The target is a STAS/SEC14 domain-containing protein from Chloroflexota: MTSFKLQTNQATAYFDPQTQVAHIRYNGVLSADVTIEVYRWLDQLYQQVGTQNINGQIFDFRDVQAFSEDNLQIARKTSNRMNMKVDNSHIPVALIVANHEQEEILRGPMRIPAEHVRKRIVWSDEEARQFLVEWKQKHG

The starting binder is a nanobody: QLQLVESGGGLVQAGGSLRLSCTASGSTGNAGWFRQGPGKEREFVAVIFRENGRTYYVDSVKGRFTISRDNAKNTLYLQMNSLKSEDTAVYYCAASEREYSDETYWGKGTRVTVSS

Backbone model:
């Protein structure tokens, strides 16, 4: 199976068929457009690969300088719409941040609370991988 | 935490109809139905979006199933007509909280069996 990739000015993404993990990295001042592009890519990935063949998703925010207000509204809305059209309850999501401002954006405006079952804010690549392993051991 | 309770499942002959209900413990945002057939993964059936009331259906049920909601009763419905044996499944209600919560809540499911 060939790798599935996205490349834009503000986001890169790829699916690693060996680990079955989707990797999404954002950079710059995030607009609503980049969020729409990434979620369209995810929807296509789900259709081509099947959600049961995805072991996890890693979103890397460490190179993001700012989130536009339009981006925050679109990200929340788009994520919720995707969750209601596909059963992704078995797919853990790691959200890598570099600082507390990014963490506060994810917990508040993005509505990712500390007690979220399948999503976790982490601070490094190693923590992201460890969360995906722990999640699979607990739920696998 | 939002709690969801399905009802209305049962045994029905092919060509028949059933109406499923899902009562929520509070106001919901987007809400929908999934189903899991014997030996299969849980799959999307239908969704109704809170913002504009638009509905979407998996192709296999288009024209036969209708999703609707009654916000005053915090209740979601699935009207299932012209039932087929392949519709046999456990049907699950799924919803988010009204404030566009990122979390999806699930009911325990209600069984629908379609006999020939």

The site centres on a target helix carrying Lys77, Asn80, Arg81, Met84 and Lys85, followed by a loop with Asp87. In the starting design, binder Phe34 and Val47 lie against Met84, binder Phe44, Phe49 and Tyr56 gather around Lys85, and binder Glu51 pairs with Lys77 and Arg81. Binder Arg42 and Asp102 form salt bridges with target Asp87 and Lys119, respectively.

All structures and binding outcomes here are computed, not measured. Numbering runs sequentially along each chain and follows no antibody scheme. Each step makes one or two swaps in the template, the best design so far.

## Step 1: A94V

Is binding to the target enhanced by the A94V variant?

Prediction: Yes, enhanced. Binder Ala94 only grazes target Met84, whereas valine packs against it. The two extra methyl groups probably fill space beside the hydrophobic methionine. This variant becomes the template.

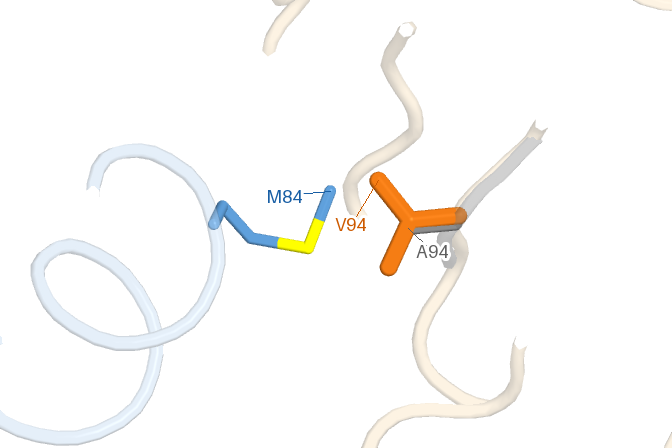
A94V beside target Met84, with the old side chain gray, the new one orange and the target blue. The close-ups each come from a single predicted structure, whose polar contacts are dashed; the text follows the consensus of the predictions, so the two can differ.

## Step 2: A31W and V47Q

What is the expected outcome of A31W with V47Q, relative to the template?

Prediction: Likely much impaired. In the template, binder Ala31 brushes target Met84, and binder Val47 rests on Met84 and Lys85. The variant has no reliable placement on the target. Tryptophan may be too bulky, or glutamine too polar for this patch, but the pair cannot tell us which. Neither is kept.

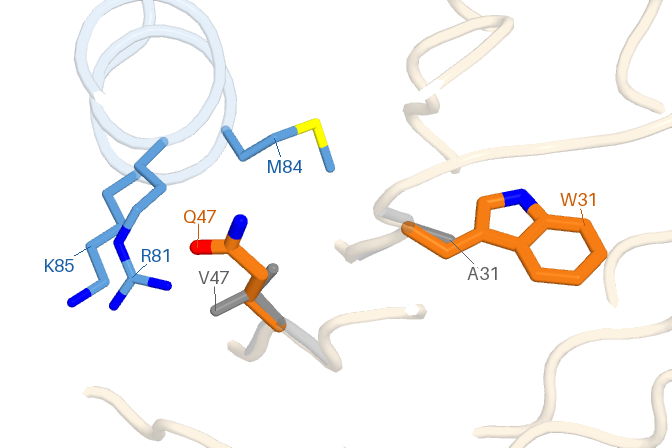
A31W and V47Q laid onto the template's pose, with target Arg81, Met84 and Lys85.

## Step 3: E51R and R54N

Does E51R with R54N help or hurt?

Prediction: It hurts badly, and no convincing complex emerges. Binder Glu51 forms a salt bridge with target Lys77 in the template, while binder Arg54 has no lasting contact. Turning an acid into a base beside a lysine is the likelier cause, though it is not tested alone. The template stands.

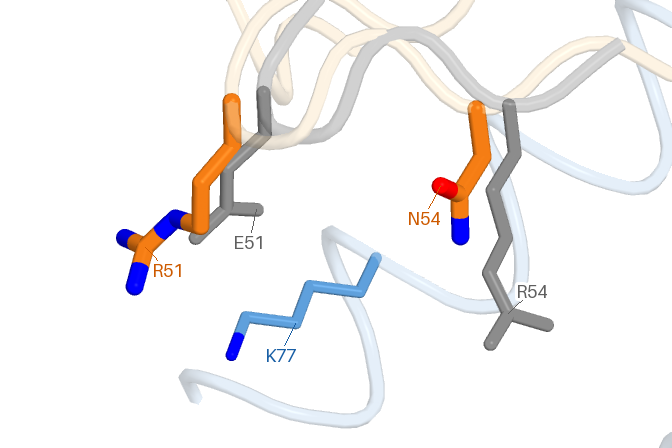
E51R and R54N with target Lys77.

## Step 4: S96E and E97L

Does the variant with S96E and E97L represent an improvement?

Prediction: No, a large regression, with the binding position left uncertain. Binder Ser96 lightly touches target Asn80 and Met84, and binder Glu97 has no steady partner. Glutamate at 96 may crowd the helix, or leucine may reshape the binder's loop. Both are dropped.

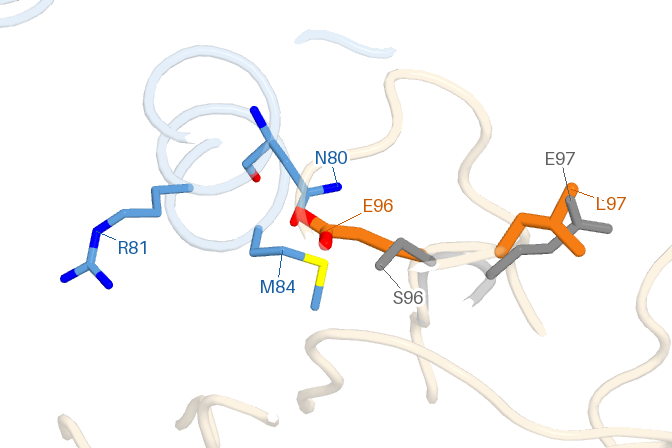
S96E and E97L laid onto the template's pose, with target Asn80, Arg81 and Met84.

## Step 5: V94A and S96R

Does combining V94A with S96R raise binding?

Prediction: It doesn't; it lowers it sharply, and the binder cannot be placed with confidence. Alanine removes the methyl groups that meet target Met84, while arginine puts a long, positive side chain where serine skims Asn80 and Met84. Either could be responsible, and the template is unchanged.

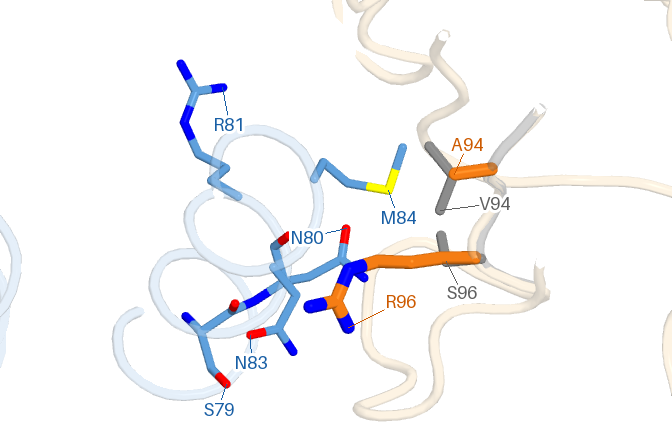
V94A and S96R laid onto the template's pose, near target Asn80, Arg81 and Met84.

## Step 6: N30S

Should N30S be avoided?

Prediction: Yes, binding drops steeply. Binder Asn30 hydrogen-bonds to target Asn80 and lies against Met84, and with serine there is no dependable bound structure. Serine can also hydrogen-bond, but it is probably too short to do both jobs. Asn30 stays.

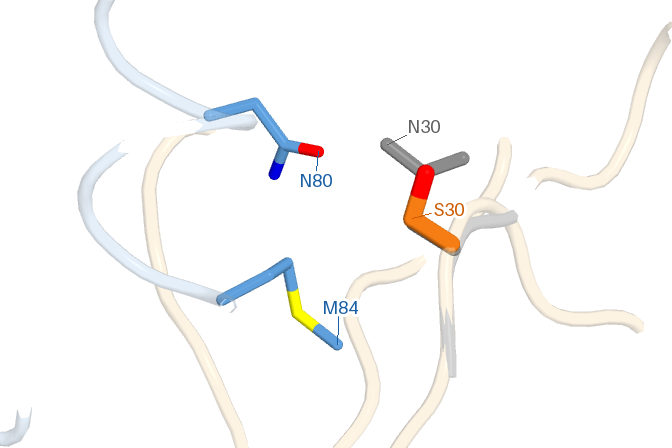
N30S laid onto the template's pose, with target Asn80 and Met84.

## Step 7: G32N and Y56R

Is binding enhanced by G32N together with Y56R?

Prediction: No, greatly diminished, and no clear binding mode remains. Binder Gly32 just reaches target Met84, and binder Tyr56 leans on target Lys85. Asparagine may not fit in glycine's place, and arginine trades an aromatic ring for a positive charge near a lysine. The pair is discarded.

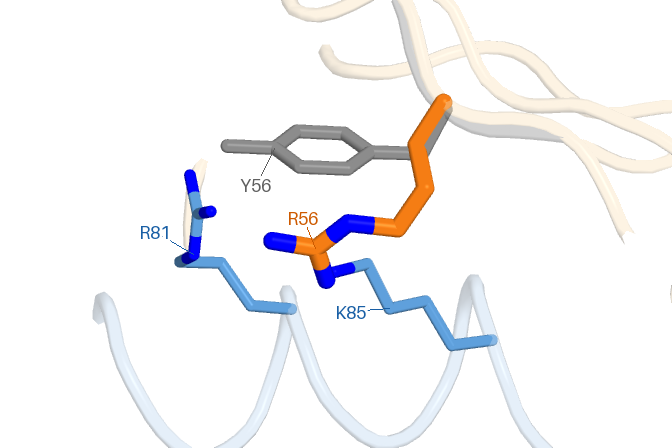
Y56R laid onto the template's pose, with target Arg81 and Lys85.

## Step 8: F49Y

How is F49Y expected to compare with the template?

Prediction: Likely improved. Binder Phe49 contacts target Arg81 and Lys85, while tyrosine keeps only Arg81, so the contacts do not explain the gain. A more polar ring may suit these charged surroundings. Tyr49 joins Val94 in the template.

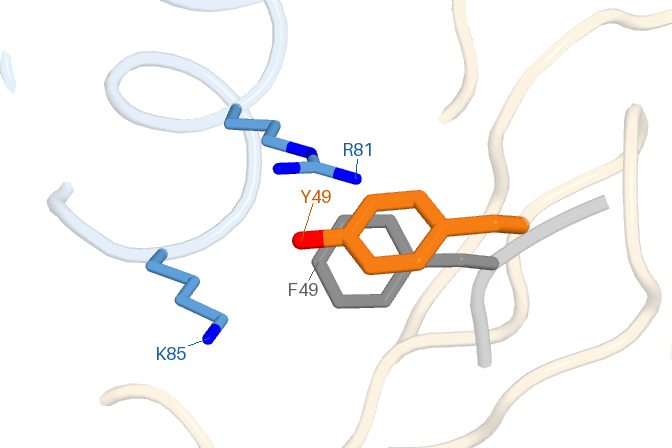
F49Y with target Arg81 and Lys85.

## Step 9: V94A

Does V94A on its own help or hurt?

Prediction: It hurts a great deal. Without binder Val94 against target Met84, the binder has no well-defined position. This mirrors step 1 and suggests that alanine leaves a gap beside the methionine. Val94 is retained.

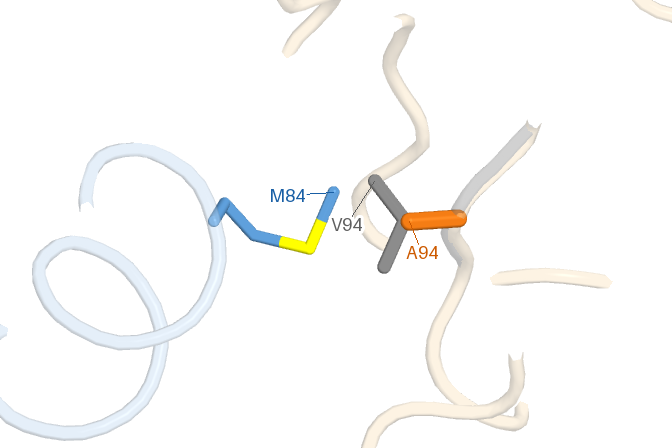
V94A laid onto the template's pose, with target Met84.

## Step 10: A31Y and V94M

Is the variant with A31Y and V94M an improvement?

Prediction: No, a large regression. Binder Tyr31 still only grazes target Met84, and binder Met94 packs against it as valine does. Elsewhere, binder Glu99 loses a backbone hydrogen bond to target Arg111, binder Glu103 leaves target Val117, and binder Arg98 nears the like-charged Arg111. Binder Tyr100 does gain contact with target Lys77 and Asn80. The added bulk may shift this long binder loop, and neither swap is kept.

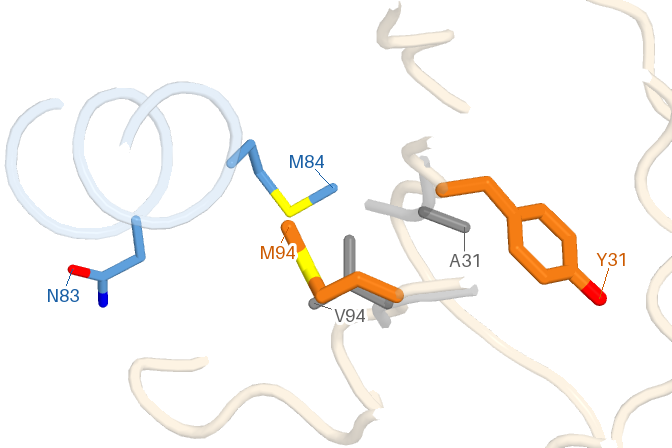
A31Y and V94M with target Asn83 and Met84.

## Step 11: E99G

Does E99G raise binding?

Prediction: It doesn't; it lowers it greatly, leaving no trustworthy complex. Binder Glu99 makes a backbone hydrogen bond to target Arg111. Glycine could in principle do the same, so its flexibility may be the problem, loosening the loop. Glu99 stays.

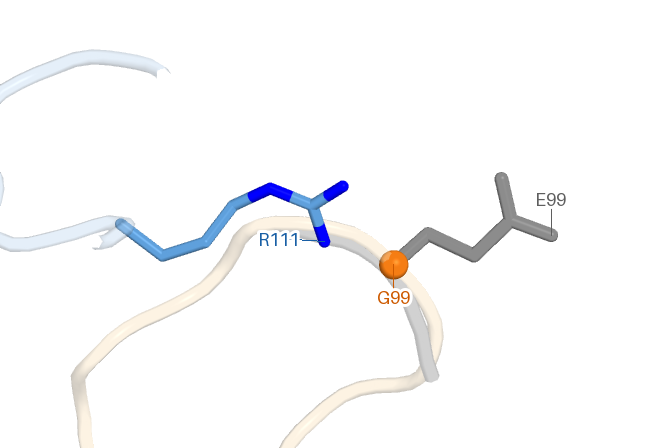
E99G laid onto the template's pose, with target Arg111.

## Step 12: Y56R

Should Y56R by itself be avoided?

Prediction: Yes, binding drops. Binder Tyr56 lies against target Lys85, but arginine finds no steady contact. A ring can cover lysine's hydrocarbon stem, whereas another positive charge is probably repelled. The loss is smaller than in step 7, suggesting that G32N contributes there. Tyr56 stays.

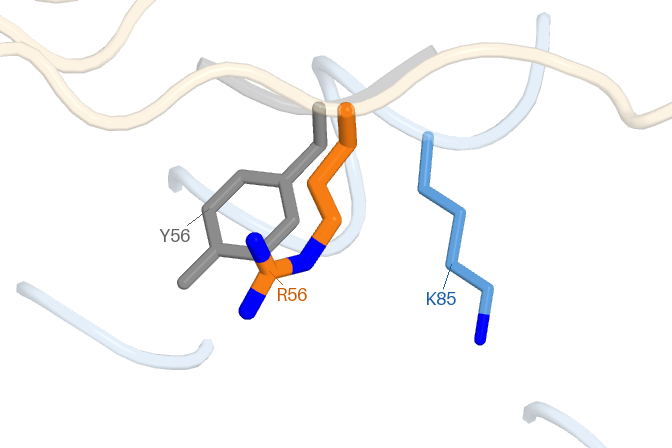
Y56R with target Lys85.

## Step 13: A31V

Is binding enhanced by the A31V variant?

Prediction: No, essentially unaltered. At binder position 31, alanine and valine both make only glancing contact with target Met84. The swap that helps at 94 adds no real packing here, and the template keeps Ala31.

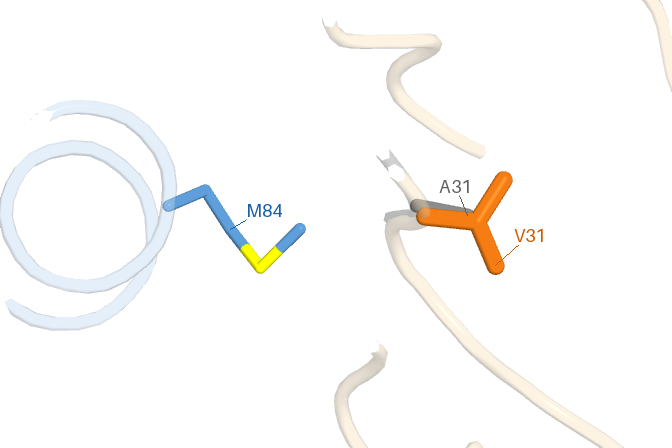
A31V with target Met84.

## Step 14: G32S and Y49E

What outcome is expected for G32S with Y49E?

Prediction: Likely improved relative to the template. Where glycine hardly reaches target Met84, binder Ser32 packs against it and hydrogen-bonds to its backbone. Binder Glu49 replaces ring packing on target Arg81 with a salt bridge. Binder Val47 and Thr104 also gain contact with target Lys85 and Met84, respectively. Both swaps make chemical sense, but their contributions cannot be separated. Both enter the template.

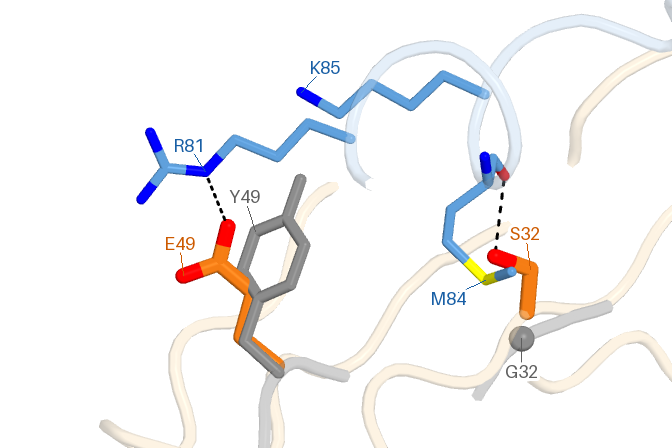
G32S and Y49E with target Arg81, Met84 and Lys85.

## Step 15: S96D

Does S96D help or hurt?

Prediction: It hurts. Binder Ser96 now hydrogen-bonds to target Asn80, and aspartate keeps that bond while adding contact with Met84. However, binder Asp102 and Glu103 lose hydrogen bonds to the backbones of target Arg111 and Val117, and binder Thr104 leaves target Asn83. Binder Arg98 moves against the positive Arg111, and binder Tyr100 meets target Lys77. The disturbed loop seems to outweigh the local gain, and Ser96 stays.

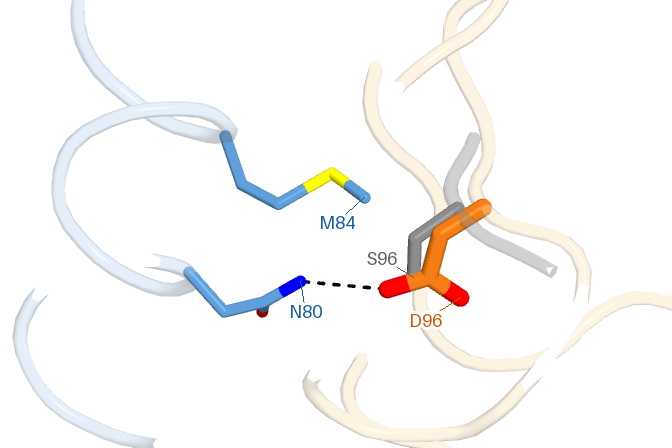
S96D with target Asn80 and Met84.

## Step 16: E99Q and D102E

Does E99Q with D102E represent an improvement?

Prediction: No, a regression. Binder Asp102 has a backbone hydrogen bond with target Arg111, a hydrogen bond to His116 and a salt bridge with Lys119. Glutamate merely brushes that region, and binder Glu103 loses its bond to target Val117. Binder Gln99 does turn a faint touch on Arg111 into a backbone hydrogen bond. The extra length at 102 is the likelier fault, though it is not isolated. Both swaps are dropped.

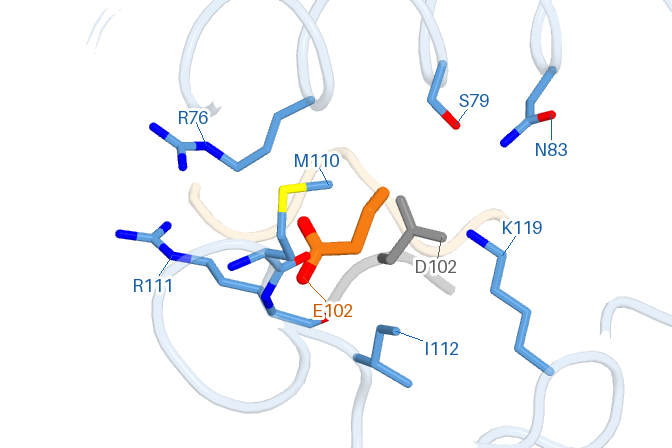
D102E with nearby target residues, including Asn83, Arg111 and Lys119.

## Step 17: S32N

Does S32N raise binding?

Prediction: It doesn't; it lowers it sharply. Binder Ser32 fits against target Met84 and bonds to its backbone, while the asparagine variant has no reliable placement. Together with step 7, this suggests room for only a small residue. Ser32 stays.

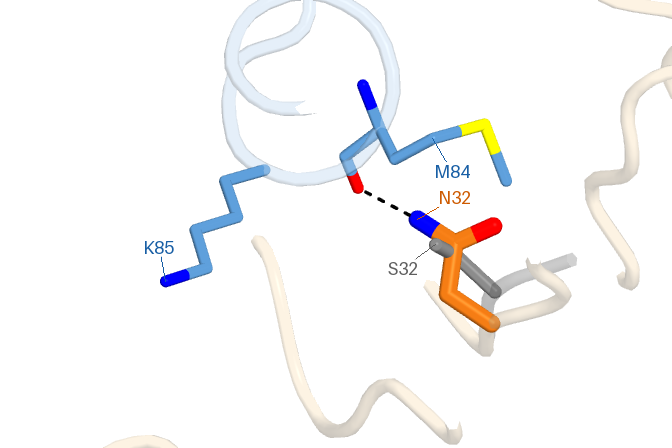
S32N with target Met84 and Lys85.

## Step 18: S96R

Should S96R be avoided?

Prediction: Yes, binding drops steeply. Arginine keeps the hydrogen bond to target Asn80 and also packs against it. Yet binder Ser32 and Thr104 lose their packing on target Met84 and Asn83, binder Glu51 loses its salt bridge with target Lys77, and binder Arg54 approaches the like-charged target Arg81. Acidic and basic replacements at 96 both fare poorly, which points to size more than charge. The swap is rejected.

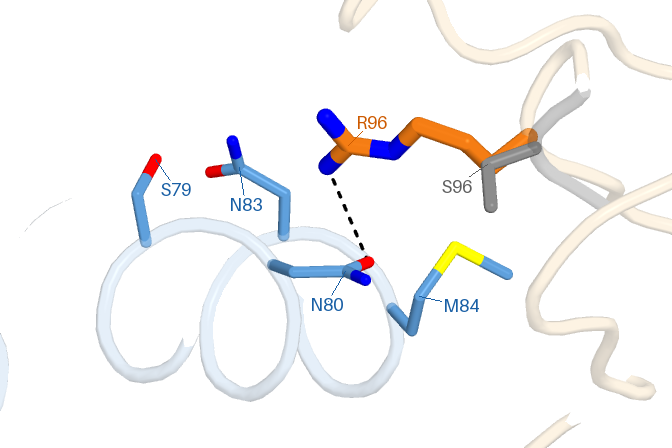
S96R with target Ser79, Asn80, Asn83 and Met84.

## The final design

The best design comes from step 14. It carries G32S, F49E and A94V relative to the start and is predicted to bind far better.

Its sequence is: QLQLVESGGGLVQAGGSLRLSCTASGSTGNASWFRQGPGKEREFVAVIERENGRTYYVDSVKGRFTISRDNAKNTLYLQMNSLKSEDTAVYYCVASEREYSDETYWGKGTRVTVSS

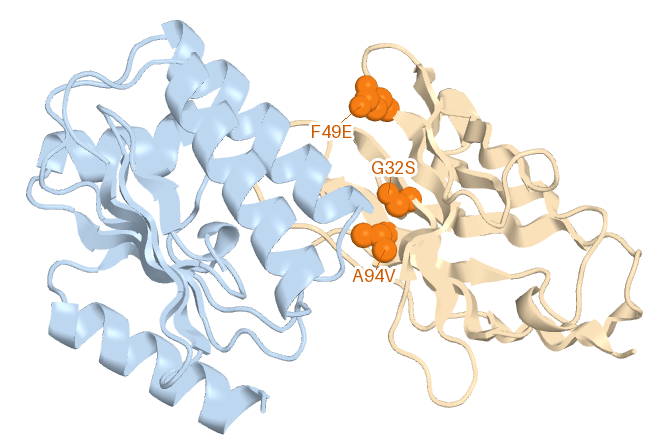
The final complex, with the target pale blue, the binder pale orange and side chains that differ from the start as orange spheres.

What does this target want from a binder? The predictions favor a close fit around target Met84, using valine at binder position 94, a small hydrogen-bonding serine at 32, and hydrophobic Phe34 and Val47. For target Asn80, they favor hydrogen bonds from binder Asn30 and a compact Ser96.

Around that core, they favor complementary charges. Binder Glu49, Glu51 and Asp102 face target Arg81, Lys77 and Lys119, respectively, and binder Arg42 faces target Asp87. Target Lys85 is met by the aromatic rings of binder Phe44 and Tyr56.

On the binder, the predictions argue against shortening Asn30 or Val94, enlarging Ser32 or Ser96, and placing arginine at 56 or glycine at 99. Large rings at 31, glutamine at 47, arginine at 51, methionine at 94 and glutamate at 102 are also suspect, though each appears only in a paired swap.